Antibody replacements against a bacterial DUF4864 domain-containing protein

The target is a DUF4864 domain-containing protein from bacteria: MTCTPLPTTTASTGVKCRSAVALFVALGFTAAPVAMPTDAHAAREAHIEAEQKAASVAHHDLVAIQQVIREQMAAFSADDAQAAFKYATPMVQKRFGNADKFFAMVKTGYAPLYRARMVSFHLAKPDRGNEDAIIQSVIIQGPTGLLVNALYRMVRMDGGEWRIAGCVLRQSEEMAL

The starting Fv, numbered sequentially along each chain (H: heavy, L: light, target residues unprefixed): VH: QVQLVQSGAEVKKPGSSVKVSCKASGGSIRDIDISWVRQAPGQGLEWMGWINPFFGLENYAQKFQGRVIITADESSNTAYMELNSLKSEDTAVYYCAKFLNPGGGIFKKLEQLALDIWGQGTMVTVSS VL: DIVLTQTPLSLPVSLGDQASISCRSSQSVLDFNGINVLHWYLQKPGQSPKLLIYKASNRASGVPDRFSGSGSGTDFTLKISRVEAEDLGVYFCSQSLSGGSHTFGAGTKLELK

Predicted structure:
């Protein structure tokens, strides 16, 4: 609950934004809280508002997406490879061939996802304007206590359910949380 | 099985731009993360930036921020590196290279990415 | 930025010699899994670089077992047990810890005496 917005990978330099967004464009920390001439200030505020609006994801989709991620992580903790594999898209399933190969890859290469201590959901946005493909940012505390930043690409299937199309992990710069 | 073939050598004047192409075969560019690395004559390797087309992510070395644009086009299966405002010190061989990814581009860890397949290089000469 | 310092910059050898090249990192290159994200490349004259060793000690496909990598944290070594003519060229170490951002060592030229 004390997790704050992530600074995103596309951060601008020299300006700090504490409350806007942990966007990979660094939108959230390049926002201009600084006093500006009236015309420039108004234009900057309008630009920030448009970006935030464009990044919006419907609440019911957020709930569904986050539930899928939680359920897959619970399946990892239960050593239930078939259940975990089921949350992946058909493309991911084809790429790995079977659930056991997929789960082995997770345990050996993505250790923070296996029996994670904590999961904190952060900004979610449509992938390049596609409302059926959402990038969900997640802070994961692995079993050793190490924090990682995960980006999940979530895809809405024809039946309306969300599935995991991919995941990128990187070491969190906020290791001292 | 992935192969990367780059566009041919170019001679450019200072102040102009160059756009080097890197065509992939044996795999979809969408699933291939591409890094661009240059090498000035007689010198070492210098990383310029990378693109992850699947997630729509890109990252540039500080030195090139604002002058380099890296893109990927799924329809032609080609990545591009455009370098603007060329100077004589930009004379170099420019390489594209693919990141090694055990998860096939879908599941990855950015820290563990080595460059396993390299293009043949594109000589760019900047002279008046 | 993480700086990689290679020594020596030039390594004259006779064929059949053992060769050893050092790469020292300005800070640890261990990732969140405790893996050293340090790689080695060979560039032969007139060619593109080729990956030799990834993650400190793993040989890339097709790389002969006379090449071995070792080390941890900040100090890394590439060894060639018996140098062959095809091994001549420039060796680069590289790190990718910062989210795929790469830095390279300055290179070590392995050349005949």

All structures and binding effects below are model predictions, and experiments might show something different.

Step 1. H:G56I was computed to be unfavorable relative to the starting design. H:Gly56, in CDR-H2, had only grazed target Arg128, and with isoleucine there the complex could not be placed reliably. Glycine allows backbone angles that a beta-branched residue resists, so the replacement may have distorted the loop. The starting design remained the reference.

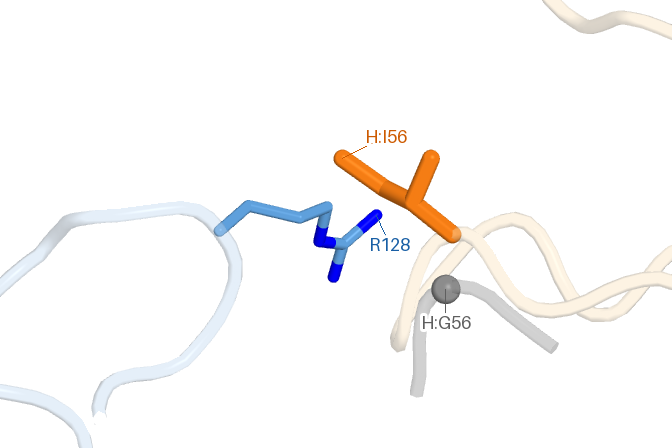
H:G56I near target Arg128, with the variant laid onto the earlier pose, the old residue in gray, the new in orange and the target in blue. Throughout, dashed lines are the polar contacts of just the one model drawn; the discussion ignores those that don't recur across predictions.

Step 2. With H:F107W, predicted binding was improved. H:Phe107, in CDR-H3, had sat among target Val92, Phe96, Phe102, Met105, Tyr110, Gly166 and Cys167. Tryptophan kept those neighbors and also reached Val106, Leu113 and Ile164, although a backbone hydrogen bond to Tyr110 dropped out. The larger ring probably filled this hydrophobic pocket between helices and sheet more completely. The variant became the reference.

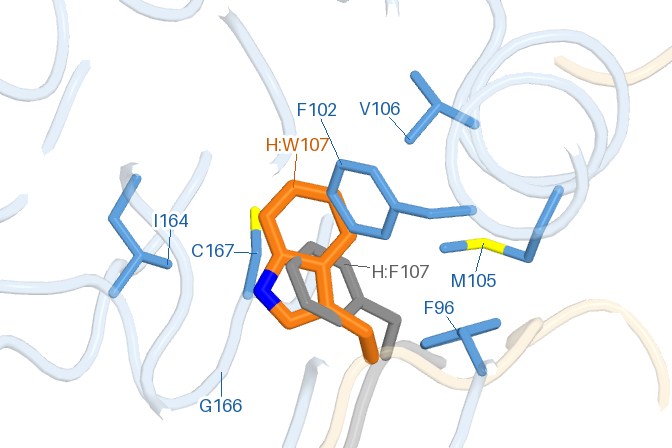
H:F107W among target Phe96, Phe102, Met105, Val106, Ile164, Gly166 and Cys167.

Step 3. H:G105D gave a poorer predicted binder and was dropped. H:Gly105 had made no consistent contact with the target, and the variant's binding mode was uncertain, so contacts offered no explanation. Possibly CDR-H3 needed glycine's flexibility just ahead of the residues that entered the site, or tolerated a charge poorly there.

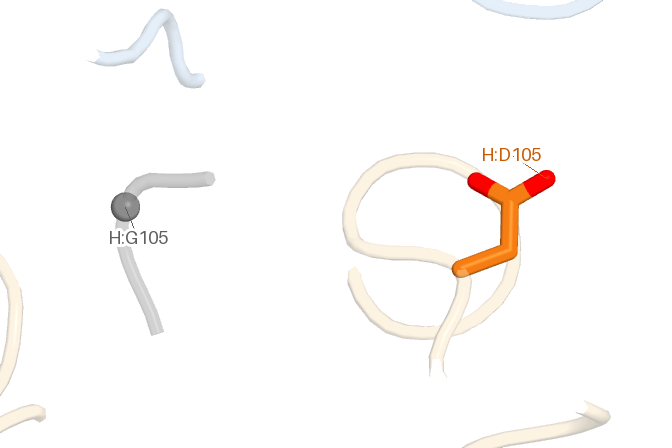
H:G105D laid onto the earlier pose, with no target residue close enough to draw.

Step 4. H:F55G + L:L30I was predicted to be very harmful. H:Phe55, in CDR-H2, had lain across the target's sheet, against Ile135, Leu151, Arg153, Cys167 and Val168, whereas L:Leu30, in CDR-L1, had only brushed Gln171. No dependable pose emerged for the variant. Losing a well-packed aromatic ring seemed the likelier cause, but the replacements were not tested separately. Neither was kept.

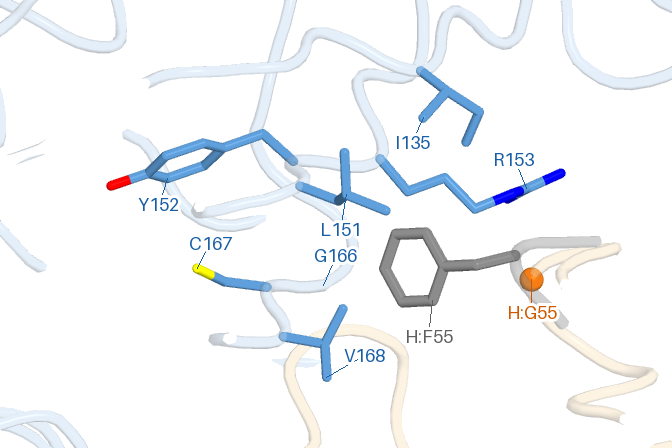
H:F55G laid onto the earlier pose, beside target Ile135, Leu151, Tyr152, Arg153, Gly166, Cys167 and Val168.

Step 5. H:N52L + H:I106F was computed to be favorable. In CDR-H2, H:Asn52 had lacked a stable contact, while leucine rested on target Val168. In CDR-H3, H:Ile106 had only skimmed the target, while phenylalanine lay against helix residues Met91, Val92 and Arg95 and made a main-chain hydrogen bond with Cys167. Further backbone bonds appeared from H:Phe54 to Arg153, H:Trp107 to Tyr110 and H:Lys108 to Cys167, although H:Phe55 lost Ile135 and Leu151, and H:Trp107 lost Leu113. Both new side chains covered nonpolar surface, so either could have helped. The pair entered the reference.

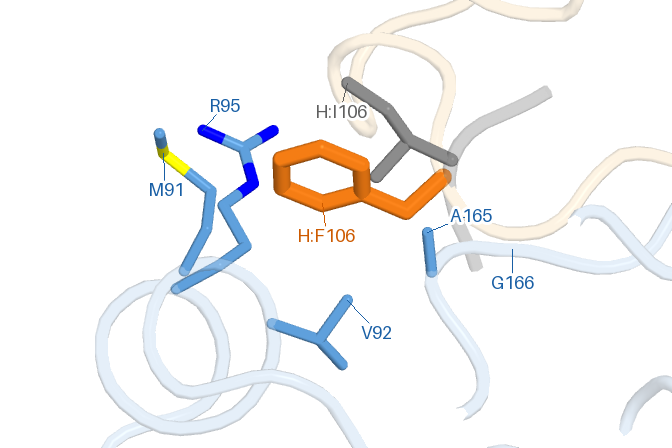
H:I106F with target Met91, Val92, Arg95, Ala165 and Gly166.

Step 6. H:K108V produced a better predicted binder and was carried forward. Like the lysine before it, this CDR-H3 valine touched target Val168 and used its backbone to bond with Tyr110, Cys167 and Leu169. Elsewhere, L:Asn33 gained a hydrogen bond to the backbone of Thr108, and H:Gly103 lost one to Arg95. The unchanged contacts at the replaced position did not explain the gain. Valine favors extended backbones, however, and may have steadied the segment that paired with the target strand.

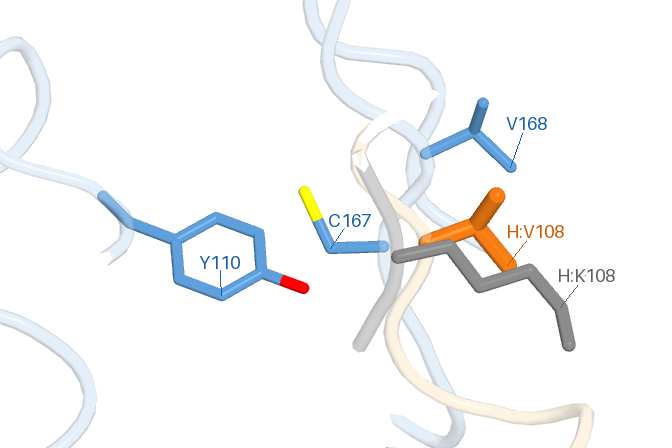
H:K108V beside target Tyr110, Cys167 and Val168.

Step 7. After L:S98N, predicted binding was essentially unchanged. Neither serine nor asparagine at this CDR-L3 position held a lasting contact with the target, so exchanging one small polar group for another apparently mattered little. The reference kept serine.

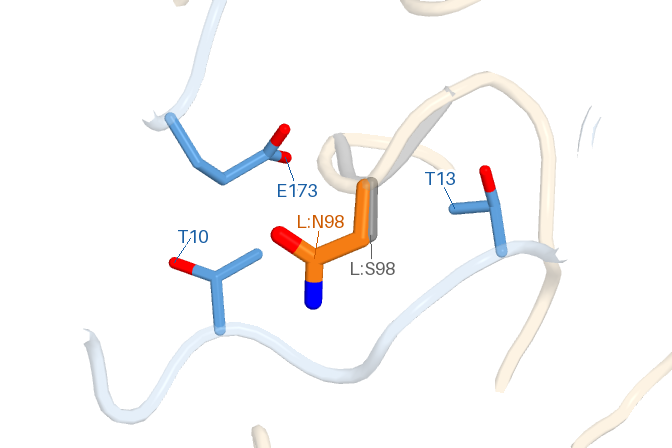
L:S98N with target Thr10, Thr13 and Glu173.

Step 8. L:F32S reduced predicted binding. L:Phe32, in CDR-L1, had nestled against target Pro112, Leu146, Val148, Leu169 and Gln171, with a backbone hydrogen bond to Gln171. Serine made only glancing contact with Leu146 and Gln171. The heavy chain also lost the bond from H:Phe54 to Arg153, the contact of H:Trp107 with Gly166 and that of H:Lys109 with Gly109. A small hydroxyl side chain presumably could not cover this greasy patch, so phenylalanine stayed.

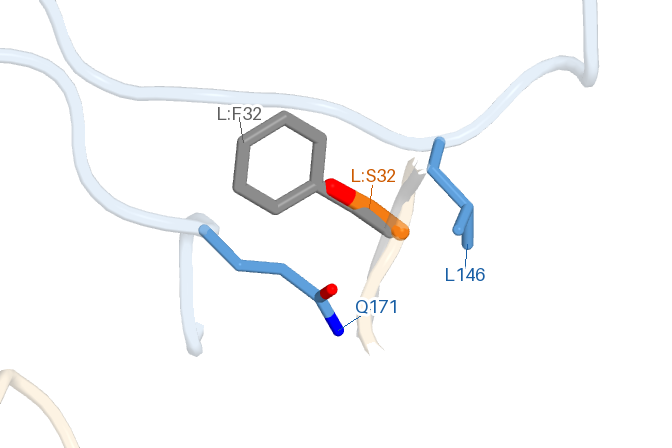
L:F32S near target Leu146 and Gln171, with the old binder laid onto the new pose.

Step 9. H:I32L + L:S96T was predicted to be harmless, with no clear benefit. These conservative replacements, in CDR-H1 and CDR-L3 respectively, involved positions that did not engage the target consistently before or after. The reference stayed as it was.

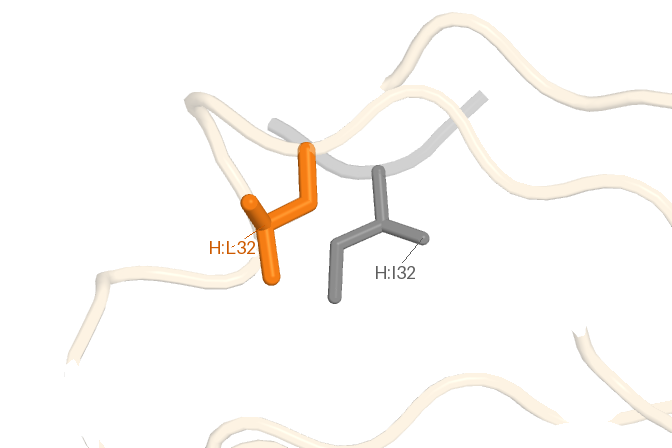
H:I32L, with no target residue near enough to draw.

Step 10. H:F54L + H:F106R made a much poorer predicted binder and was discarded. H:Phe54, in CDR-H2, had contacted target Met91, Arg153 and Ala165. Leucine kept the packing and backbone bond with Arg153 and added a backbone bond to Arg128, but no longer reached Met91 or Ala165. H:Arg106 preserved the main-chain bond with Cys167 but gave up the ring's contacts with Met91 and Arg95. It also brought a positive charge near Arg95, which may have been repulsive. The blame could not be divided, but the retained backbone bonds evidently did not make up for replacing both rings.

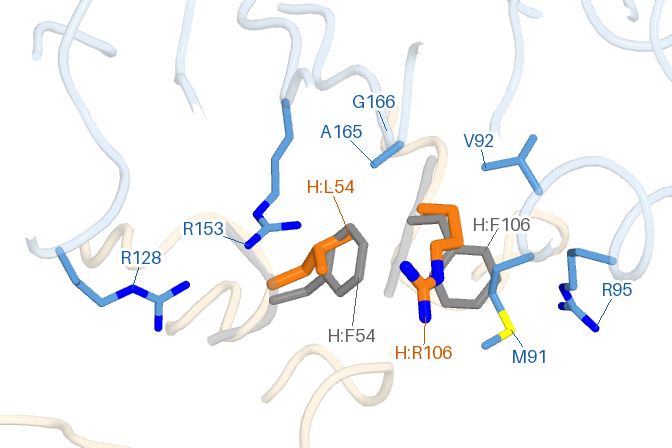
H:F54L + H:F106R with target Met91, Val92, Arg95, Arg128, Arg153, Ala165 and Gly166.

Step 11. H:V108L + H:K109S was computed to be unfavorable. Leucine reproduced valine's backbone bonds and its contact with target Val168. H:Lys109 had leaned on Gly109 and Tyr110, which serine only just reached, and L:Asn33 switched its hydrogen bond from the backbone of Thr108 to that of Ala111. The cost could have come from thinner packing at H:109, from losing beta branching at H:108, or from both. The reference was retained.

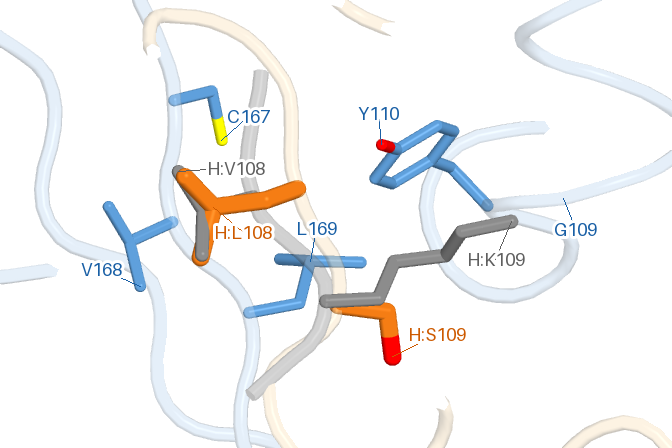
H:V108L + H:K109S with target Gly109, Tyr110, Cys167, Val168 and Leu169.

Step 12. H:G103F + H:E111S improved predicted binding. Both positions lay in CDR-H3. H:Gly103 had scarcely met target Arg95, whereas phenylalanine settled against Phe96 and Met105, at the edge of the H:Trp107 pocket. H:Glu111 had contacted Arg170 and Gln171 and bonded to the latter's backbone, and serine kept none of this. Nearby, L:Asn33 exchanged a hydrogen bond to Gly109 for packing against it, while H:Lys109 stopped packing there. The added nonpolar contact was a plausible source of the gain, though neither replacement was isolated. Both joined the reference.

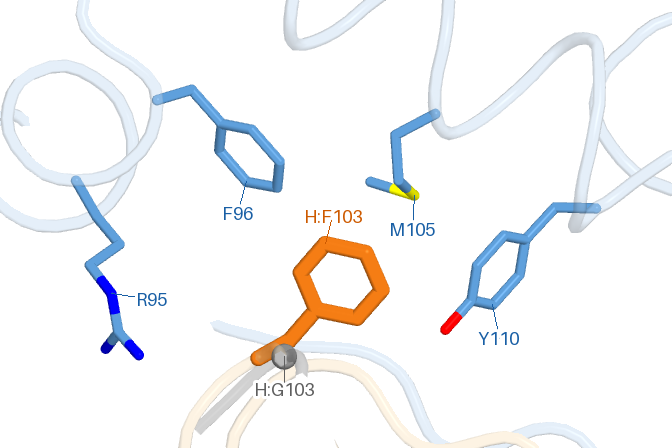
H:G103F with target Arg95, Phe96, Met105 and Tyr110.

Step 13. H:K109V left predicted binding about where it was. Valine kept the contact with target Tyr110 but could not make lysine's hydrogen bond to the backbone of Gly109. L:Asn33 bonded to that backbone instead, giving up its bond to Thr108 and its packing on Gly109. This suggested that the positive charge at H:109 was dispensable when a side chain still covered Tyr110. Lysine remained in the reference.

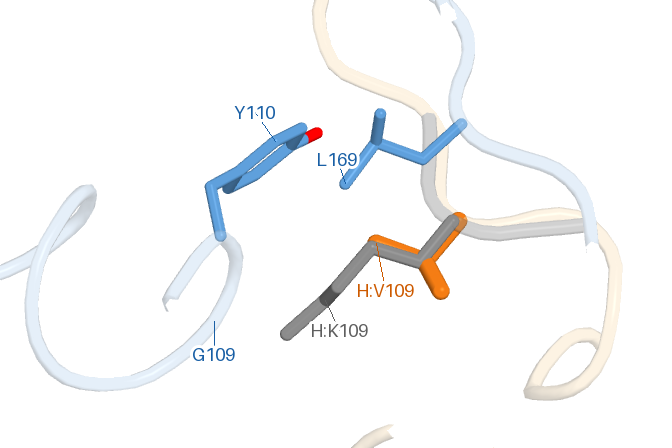
H:K109V beside target Gly109, Tyr110 and Leu169.

Step 14. H:F103W was predicted to be neither helpful nor harmful. Tryptophan lay against target Phe96 and Met105 as phenylalanine had, and also reached Lys101, while H:Phe106 gained contact with Phe96. At this rim position the smaller ring may already have covered the useful surface. The replacement was not adopted.

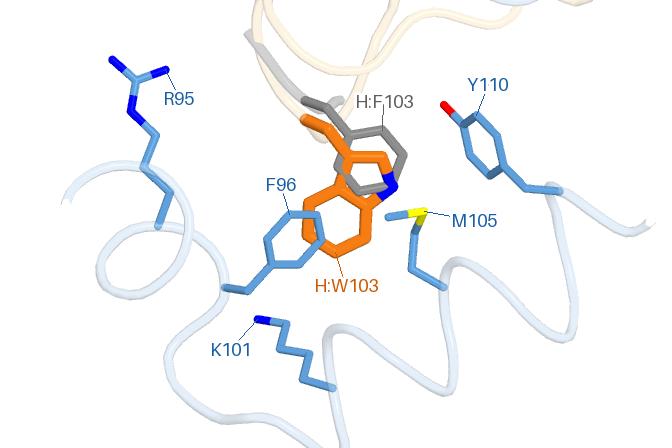
H:F103W with target Arg95, Phe96, Lys101, Met105 and Tyr110.

The best design overall was the reference from step 12, carrying H:N52L + H:G103F + H:I106F + H:F107W + H:K108V + H:E111S. It was a far better predicted binder than the start, with a confidently modelled interface: VH: QVQLVQSGAEVKKPGSSVKVSCKASGGSIRDIDISWVRQAPGQGLEWMGWILPFFGLENYAQKFQGRVIITADESSNTAYMELNSLKSEDTAVYYCAKFLNPFGGFWVKLSQLALDIWGQGTMVTVSS VL: DIVLTQTPLSLPVSLGDQASISCRSSQSVLDFNGINVLHWYLQKPGQSPKLLIYKASNRASGVPDRFSGSGSGTDFTLKISRVEAEDLGVYFCSQSLSGGSHTFGAGTKLELK

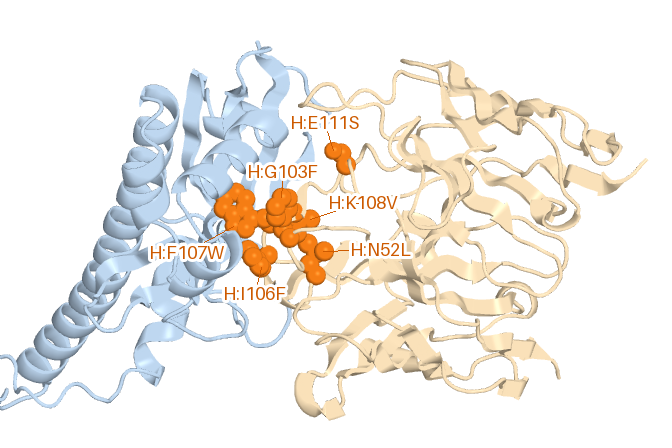
The whole final complex, with the target in pale blue, the binder in pale orange and side chains that differ from the start as orange spheres.

For this target, the predictions favored a CDR-H3 that paired its backbone with the target strand at Cys167 and Leu169, through H:106, H:108 and H:110, and set aromatic rings against the neighboring helices. Tryptophan at H:107 suited the pocket lined by Phe102, Met105 and Tyr110, and valine was preferred to lysine at H:108. Phenylalanines at H:103 and H:106, and leucine at H:52 over Val168, also featured, though each arrived as half of a pair. H:109 accepted lysine or valine against Tyr110.

On the flanks, the favored designs kept H:Phe54 and H:Phe55 on the sheet around Arg153, and L:Phe32 on the patch around Pro112, Val148 and Leu169. The predictions argued against shrinking these rings or putting arginine at H:106, with only L:32 tested alone, and against isoleucine or aspartate in place of H:Gly56 and H:Gly105, respectively. Conservative replacements away from the contacts, or a larger ring at H:103, offered no predicted gain.